The target was a DUF192 domain-containing protein.

Target sequence: MVIFKFRHKSAEFSLNVFECKTILQKASGLMFRRKSGSLLFHFKKYTREPIHSFFCVPFLAIWFCDEKIVDFRYVKPWQLSVRSRKKFNKLLEIPNTDEKFAFFLDKFRKI

Starting antibody Fv, numbered sequentially along each chain: VH: EVQLLESGGGLVQPGGSLRLSCAASGFTFSKYPMAWVRQAPGKGLEWVSLLSDDGSIPYYADSVKGRFTISRDNSKNTLFLQMNRLRVEDTAVYFCVRLNTELEGAFDLWGRGTLVTVSS VL: DIQMTQSPSTLSASVGDRVTMTCRASQTILNNLAWYQQKPGKAPKLLIYQASNLQSGIPSRFSGSGSGTEFTLTISSLQPDDVATYYCQQNYGTMTFGLGTKVEIK

All structures and binding effects described here were computed, and none were measured.

## Step 1: light-chain 93 and 94

Light-chain G93K and T94V together came out behind the starting design in the prediction, so it remained the baseline. In CDR-L3, Gly93 and Thr94 had only grazed target Phe32, Arg34 and Phe55. The variant could not be placed with confidence. A lysine near target Arg34 may have brought like charges together, but the two substitutions were not tested separately.

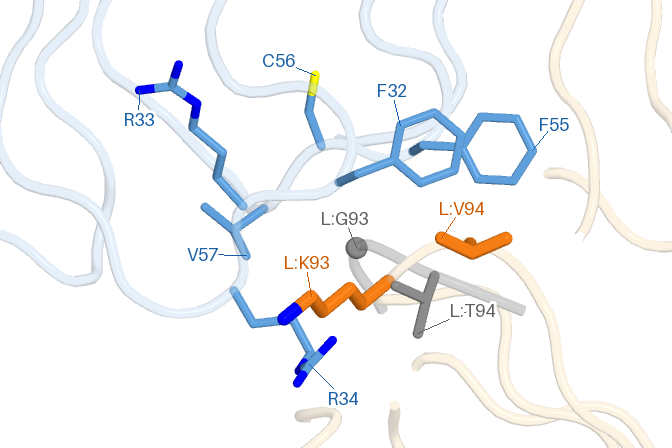
Light-chain G93K and T94V overlaid on the baseline pose near target Phe32, Arg34 and Phe55, with old side chains in gray, new ones in orange and target residues in blue. The close-ups each come from a single predicted structure, whose polar contacts are dashed; the text follows the consensus of the predictions, so the two can differ.

## Step 2: heavy-chain 105

With heavy-chain G105S, the design fell behind in the prediction, and glycine was retained. This CDR-H3 residue had made faint contact with target Trp78. No reliable pose emerged for the variant. There may have been little room for a side chain, or the loop may have needed a backbone shape that glycine adopts more easily.

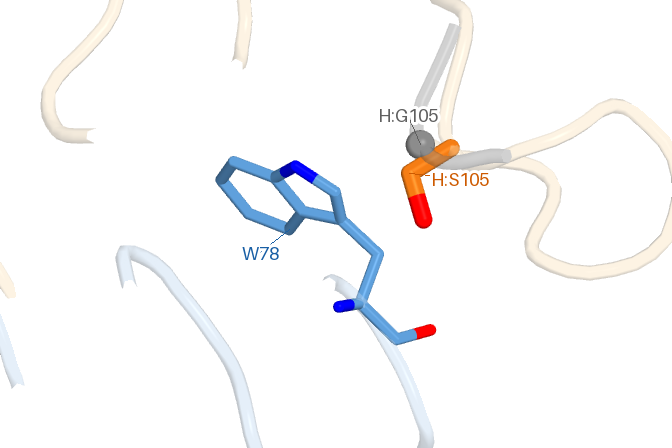
Heavy-chain G105S overlaid on the baseline pose beside target Trp78.

## Step 3: heavy-chain 50 and light-chain 91

The prediction put heavy-chain L50H with light-chain N91V behind the baseline, and both were dropped. Heavy-chain Leu50 had rested against target Phe55, while light-chain Asn91 had lain against target Trp78 and made a backbone hydrogen bond to it. The new contacts were uncertain. A polar histidine could have suited the phenyl ring less well, and a branched valine could have disturbed the fit at the tryptophan.

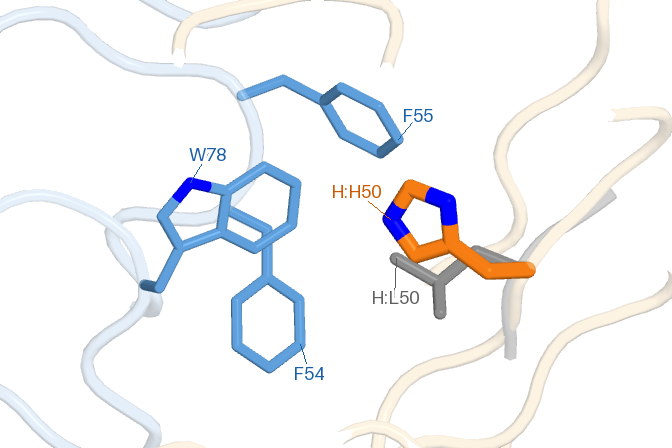
Heavy-chain L50H overlaid on the baseline pose near target Phe54, Phe55 and Trp78.

## Step 4: heavy-chain 59 and 99

Heavy-chain Y59V and L99S came out behind in the prediction, leaving the baseline unchanged. Tyr59 in CDR-H2 had spread across target Met31, Phe32, Phe54 and Phe55, and Leu99 in CDR-H3 had leaned on target Trp78. Although the variant had no dependable pose, both replacements were smaller and probably covered less of this hydrophobic surface.

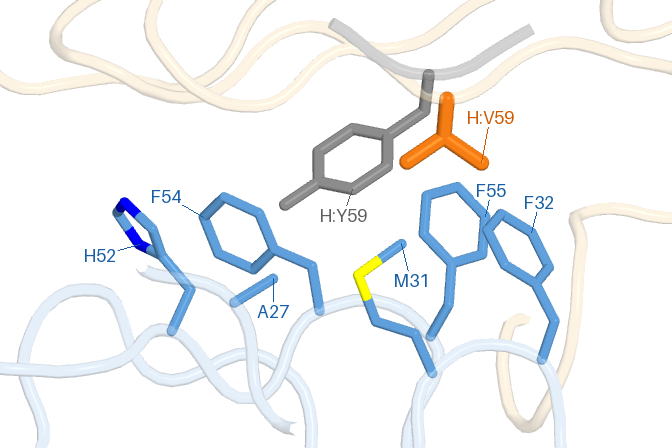
Heavy-chain Y59V overlaid on the baseline pose near target Met31, Phe32, Phe54 and Phe55.

## Step 5: heavy-chain 31 and 99

Pairing heavy-chain K31R with L99I left the design behind in the prediction, and neither was kept. Lys31 in CDR-H1 had just brushed target Leu80, whereas heavy-chain Leu99 had packed against target Trp78. Both substitutions preserved the general chemistry, and without a trustworthy pose the contacts did not explain the result.

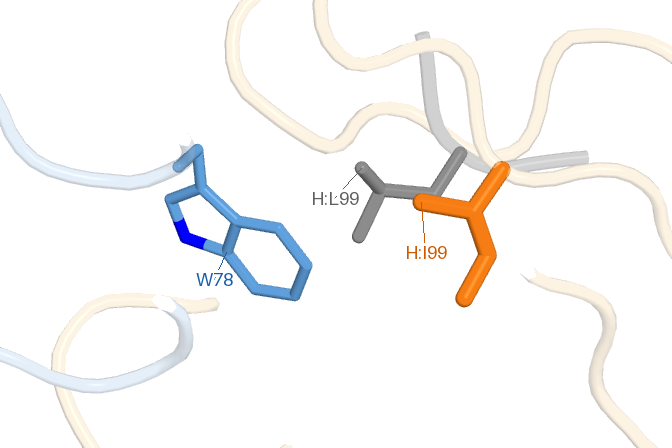
Heavy-chain L99I beside target Trp78.

## Step 6: light-chain 95

Light-chain M95W finished behind the baseline in the prediction and was discarded. Met95 in CDR-L3 had fitted against both target Phe55 and Trp78. Where the tryptophan would sit was unresolved, but its rigid double ring was plausibly too bulky for a space that a flexible methionine had occupied.

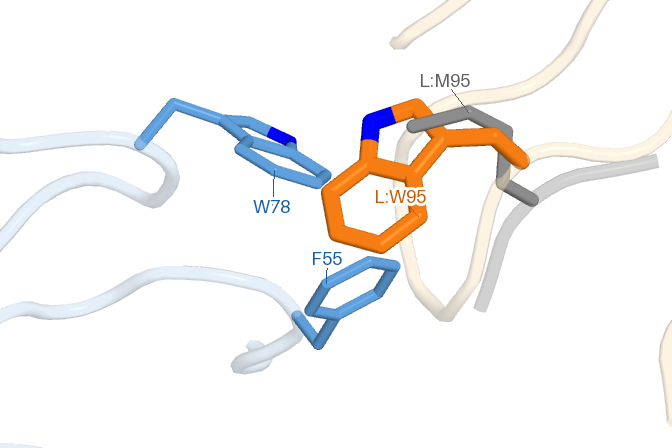
Light-chain M95W overlaid on the baseline pose with target Phe55 and Trp78.

## Step 7: heavy-chain 106 and light-chain 93

Heavy-chain A106T with light-chain G93V came out ahead in the prediction and became the new baseline. Where light-chain Gly93 had only skimmed the surface, Val93 packed against target Phe32, Arg33, Arg34 and Val57. Heavy-chain position 106 had no consistent target contact before or after. Elsewhere, heavy-chain Tyr59 gained a hydrogen bond to target His52, and light-chain Tyr92 lost its bond to target Asn96.

Valine seemed to fill an underused space without adding the positive charge of the lysine in step 1. An indirect contribution from A106T could not be excluded.

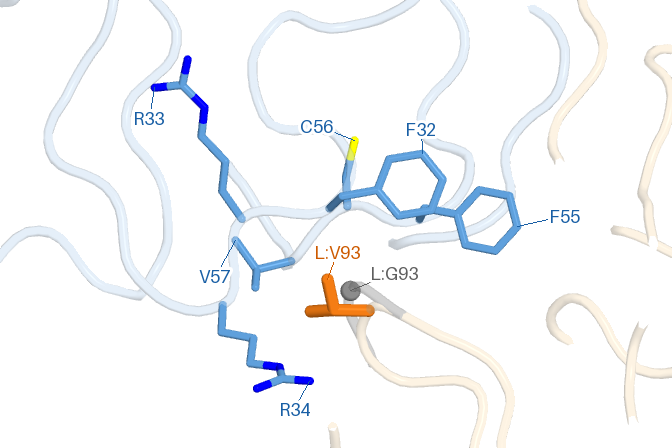
Light-chain G93V among target Phe32, Arg33, Arg34 and Val57.

## Step 8: heavy-chain 57 and 104

Heavy-chain I57W and E104F landed far behind the new baseline in the prediction and were dropped. Ile57 in CDR-H2 had lain against target Lys26, and Glu104 in CDR-H3 had formed a salt bridge with target Lys76. The variant's placement was unreliable. Phenylalanine could not preserve the charge pair, and tryptophan may have crowded its neighbours, so either substitution could have contributed.

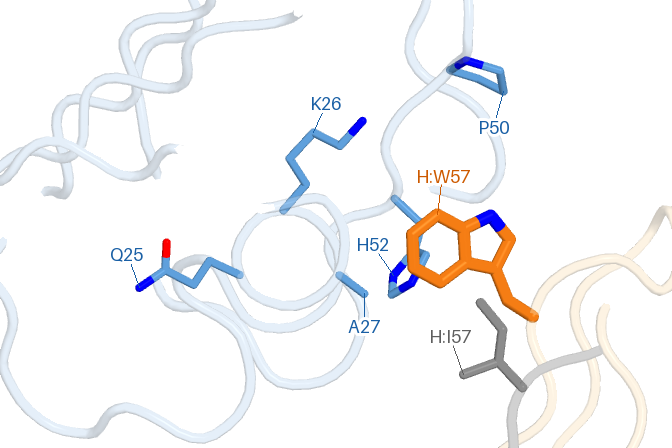
Heavy-chain I57W near target Gln25, Lys26 and His52.

## Step 9: heavy-chain 50 and 101

The combination of heavy-chain L50V and T101L came out far behind in the prediction, so the baseline stood. In that baseline, heavy-chain Leu50 contacted target Phe55 and Trp78, while Thr101 in CDR-H3 sat against target Trp78 and Leu80. No convincing pose was found for the variant. Valine may have fallen short of the aromatic rings, or leucine may have overfilled the threonine's site.

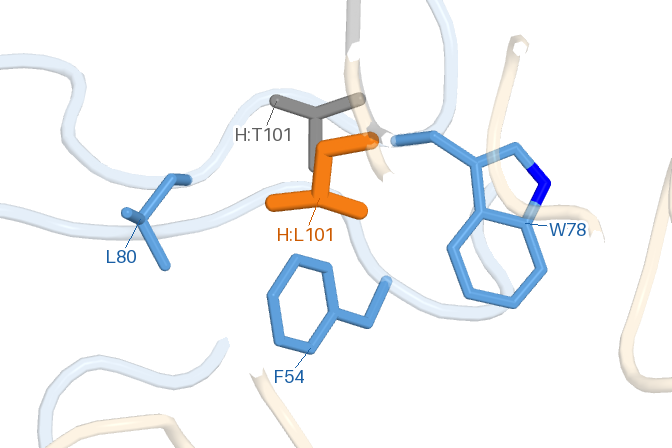
Heavy-chain T101L with target Phe54, Trp78 and Leu80.

## Step 10: heavy-chain 104

On its own, heavy-chain E104N put the design behind in the prediction, and glutamate stayed. The variant's contacts were uncertain, but a shorter, neutral asparagine could not reproduce the salt bridge to target Lys76. Taken with step 8, this suggested that the position needed its negative charge or its reach, and that polarity alone was insufficient.

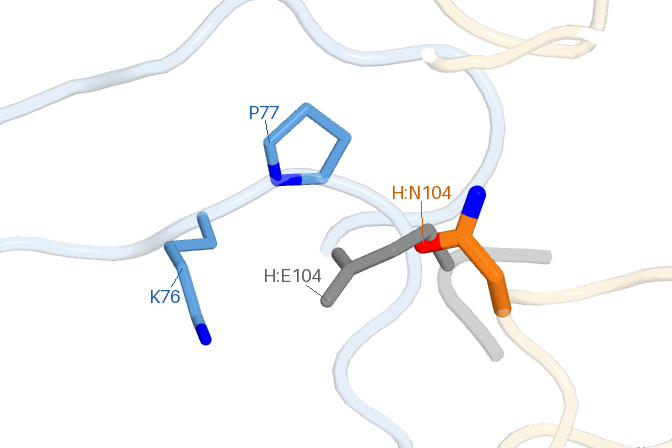
Heavy-chain E104N beside target Lys76 and Pro77.

## Step 11: light-chain 94

Light-chain T94S came out about level with the baseline in the prediction and was not adopted. Thr94 had lightly touched target Phe32 and Phe55, and Ser94 kept only the glancing contact with Phe55. Serine retained the hydroxyl and lacked the methyl group, which apparently contributed little here.

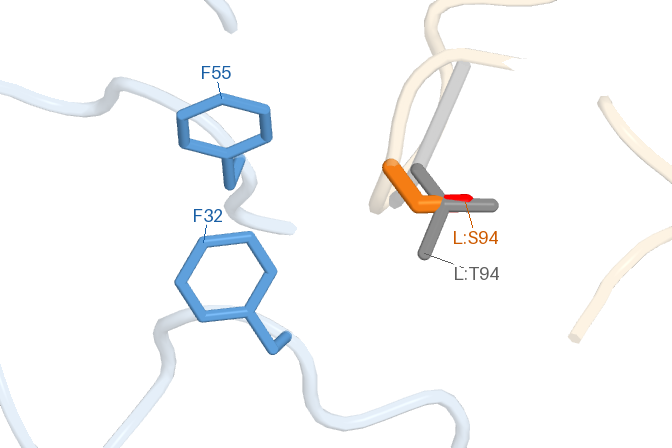
Light-chain T94S near target Phe32 and Phe55.

## Step 12: light-chain 95

The prediction was essentially unchanged by light-chain M95L, so methionine remained in the baseline. Leucine packed against target Phe55 and Trp78 just as methionine had. Set beside the tryptophan of step 6, this pointed to a site suited to a medium-sized hydrophobic side chain, with no particular need for sulfur.

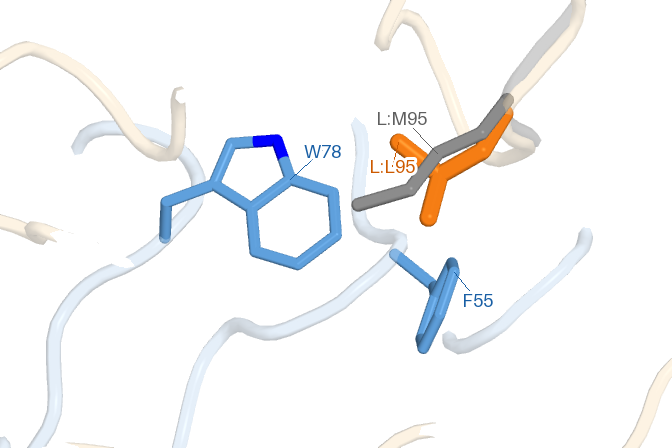
Light-chain M95L with target Phe55 and Trp78.

## Step 13: heavy-chain 53 and 105

With heavy-chain D53A and G105V, the design fell far behind in the prediction, and both were discarded. Asp53 in CDR-H2 had rested on target Leu80, and heavy-chain Gly105 had lain at the edge of target Trp78. The variant could not be positioned reliably. Since serine at 105 had also trailed in step 2, a poorly tolerated valine was a reasonable suspect, though trimming heavy-chain Asp53 may have added to the loss.

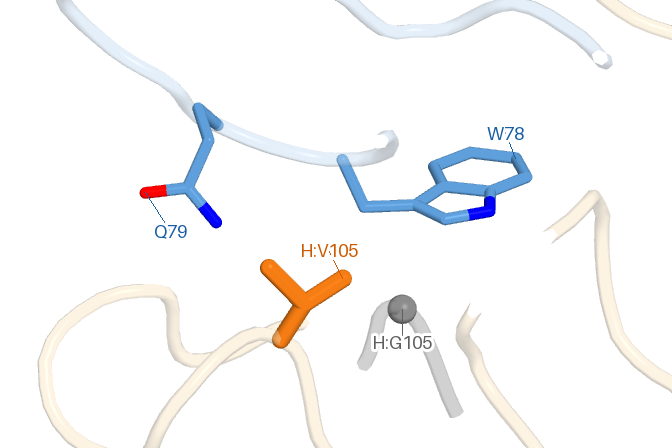
Heavy-chain G105V beside target Trp78 and Gln79.

## Step 14: heavy-chain 57 and light-chain 91

Heavy-chain I57Q plus light-chain N91W came out far behind in the prediction, and the baseline was retained. Heavy-chain Ile57 had contacted target Lys26, while light-chain Asn91 had supplied packing and a backbone hydrogen bond at target Trp78. With no secure pose, crowding by the new tryptophan and loss of isoleucine's nonpolar surface were only possibilities. Neither position was ever changed alone.

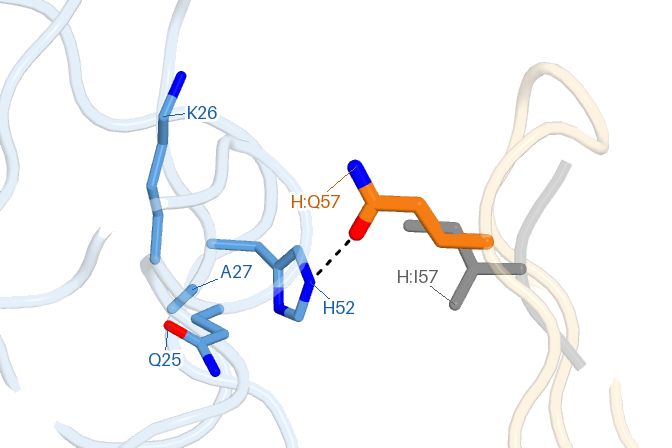
Heavy-chain I57Q near target Gln25, Lys26, Ala27 and His52.

## Step 15: heavy-chain 50

Heavy-chain L50I ran roughly even with the baseline in the prediction, and leucine was kept. Isoleucine preserved the packing against target Phe55 and Trp78. A hydrophobic side chain of this size therefore seemed adequate with either branching pattern. The histidine and valine variants had trailed, but each had carried another substitution.

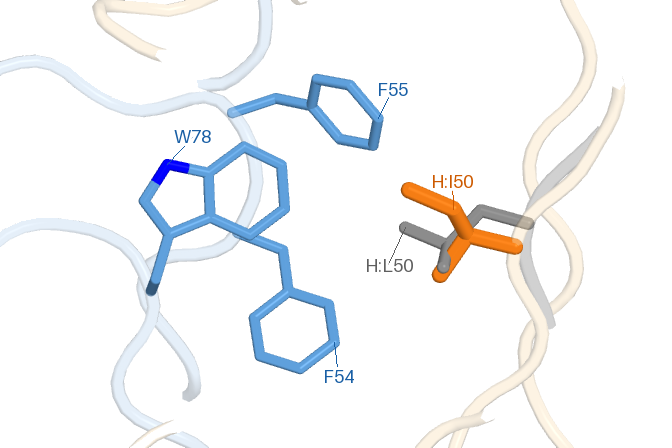
Heavy-chain L50I with target Phe54, Phe55 and Trp78.

## Step 16: heavy-chain 33 and 101

Together, heavy-chain P33A and T101S moved the design ahead in the prediction, and both entered the baseline. In CDR-H1, Ala33 kept proline's contact with target Phe54 but gave up target Leu80. Heavy-chain Thr101 had packed against target Trp78 and Leu80. Ser101 instead hydrogen-bonded to the backbone of target Trp78, made a backbone hydrogen bond to target Gln79 and lay against that glutamine.

Heavy-chain Leu50 also traded target Trp78 for Phe54, and light-chain Tyr92 gained packing and a backbone hydrogen bond with target Arg34. The smaller residues may have let the loops settle into better hydrogen-bonding positions, although their separate roles were not established.

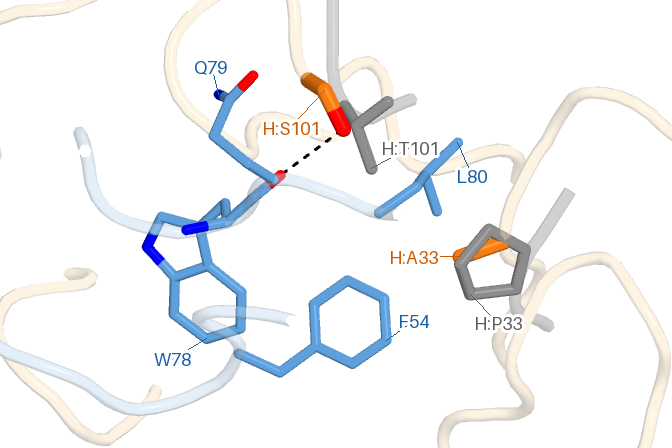
Heavy-chain T101S and P33A with target Phe54, Trp78, Gln79 and Leu80.

## Step 17: light-chain 93 and 94

Light-chain V93G and T94S came out behind in the prediction, so the baseline kept Val93 and Thr94. Valine had packed against target Phe32, Arg33, Arg34 and Phe55, whereas glycine offered a backbone-to-backbone hydrogen bond with Phe32. Light-chain Thr94 by now hydrogen-bonded to target Arg34, and serine did likewise. Light-chain Tyr92 regained its hydrogen bond to target Asn96 but lost its backbone bond to target Arg34.

Because T94S had been neutral in step 11, albeit on an earlier baseline, the missing valine packing was the likelier cause.

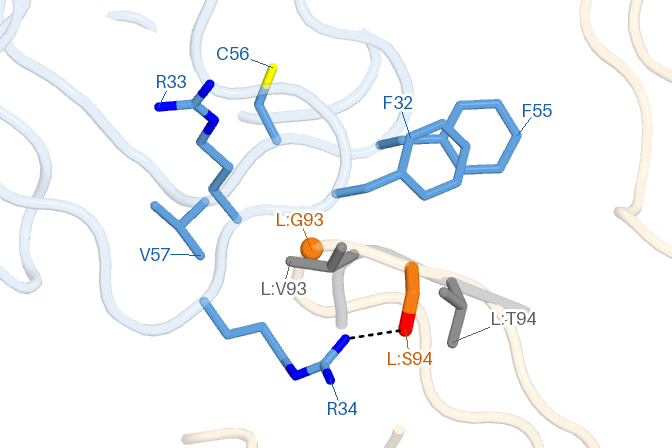
Light-chain V93G and T94S near target Phe32, Arg33, Arg34 and Phe55.

## Step 18: heavy-chain 52

The prediction placed heavy-chain S52L ahead of the baseline, and it was carried forward. Ser52 in CDR-H2 had scarcely reached target Phe54, but leucine packed against target His52, Phe54 and Leu80. Heavy-chain Leu99 also gained contact with target Phe54, while heavy-chain Leu50 lost its contact with target Phe55. The longer, nonpolar side chain probably helped by covering a largely hydrophobic patch that serine had left unfilled.

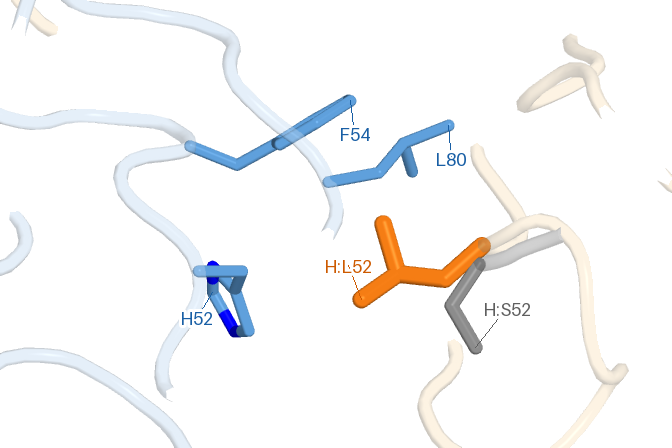
Heavy-chain S52L with target His52, Phe54 and Leu80.

## The resulting design

The best design overall came from step 18 and carried heavy-chain P33A, S52L, T101S and A106T with light-chain G93V. It came out far ahead of the starting design in the prediction, with moderate confidence in its modelled interface.

Final sequence: VH: EVQLLESGGGLVQPGGSLRLSCAASGFTFSKYAMAWVRQAPGKGLEWVSLLLDDGSIPYYADSVKGRFTISRDNSKNTLFLQMNRLRVEDTAVYFCVRLNSELEGTFDLWGRGTLVTVSS VL: DIQMTQSPSTLSASVGDRVTMTCRASQTILNNLAWYQQKPGKAPKLLIYQASNLQSGIPSRFSGSGSGTEFTLTISSLQPDDVATYYCQQNYVTMTFGLGTKVEIK

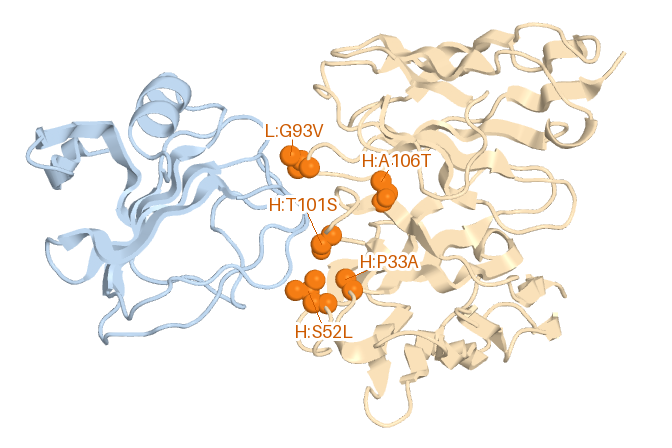
The whole final complex, with the target in pale blue, the binder in pale orange and side chains that differ from the start as orange spheres.

## What the predictions favored

The predictions favored well-fitted hydrophobic cover for the target's loop residues Phe32, Phe54, Phe55, Trp78 and Leu80. Leucine at heavy-chain 52 had the most direct support, followed by valine at light-chain 93. Leucine or isoleucine served at heavy-chain 50, and methionine or leucine at light-chain 95. Heavy-chain Trp47, Tyr59 and Leu99 added to this cover, with the tyrosine also hydrogen-bonding to target His52.

Around that core, the preferred designs paired acidic residues with the target's basic ones: heavy-chain Glu104 with target Lys76, and light-chain Asp1, which was never varied, with target Arg34. Alanine at heavy-chain 33 and serine at heavy-chain 101 were favored as a pair. That serine and light-chain Asn91 supplied hydrogen bonds around target Trp78, while light-chain Tyr92 and Thr94 did so at target Arg34.

The clearest things to avoid were removing the charge at heavy-chain 104, adding a side chain at heavy-chain Gly105 and placing a bulky ring at light-chain 95. Evidence against lysine at light-chain 93, or against replacing heavy-chain Ile57, Tyr59, Leu99 or light-chain Asn91, came only from paired substitutions. Every variant that introduced an aromatic side chain came out behind, so on this ring-rich surface the predictions favored filling gaps with modest aliphatic side chains.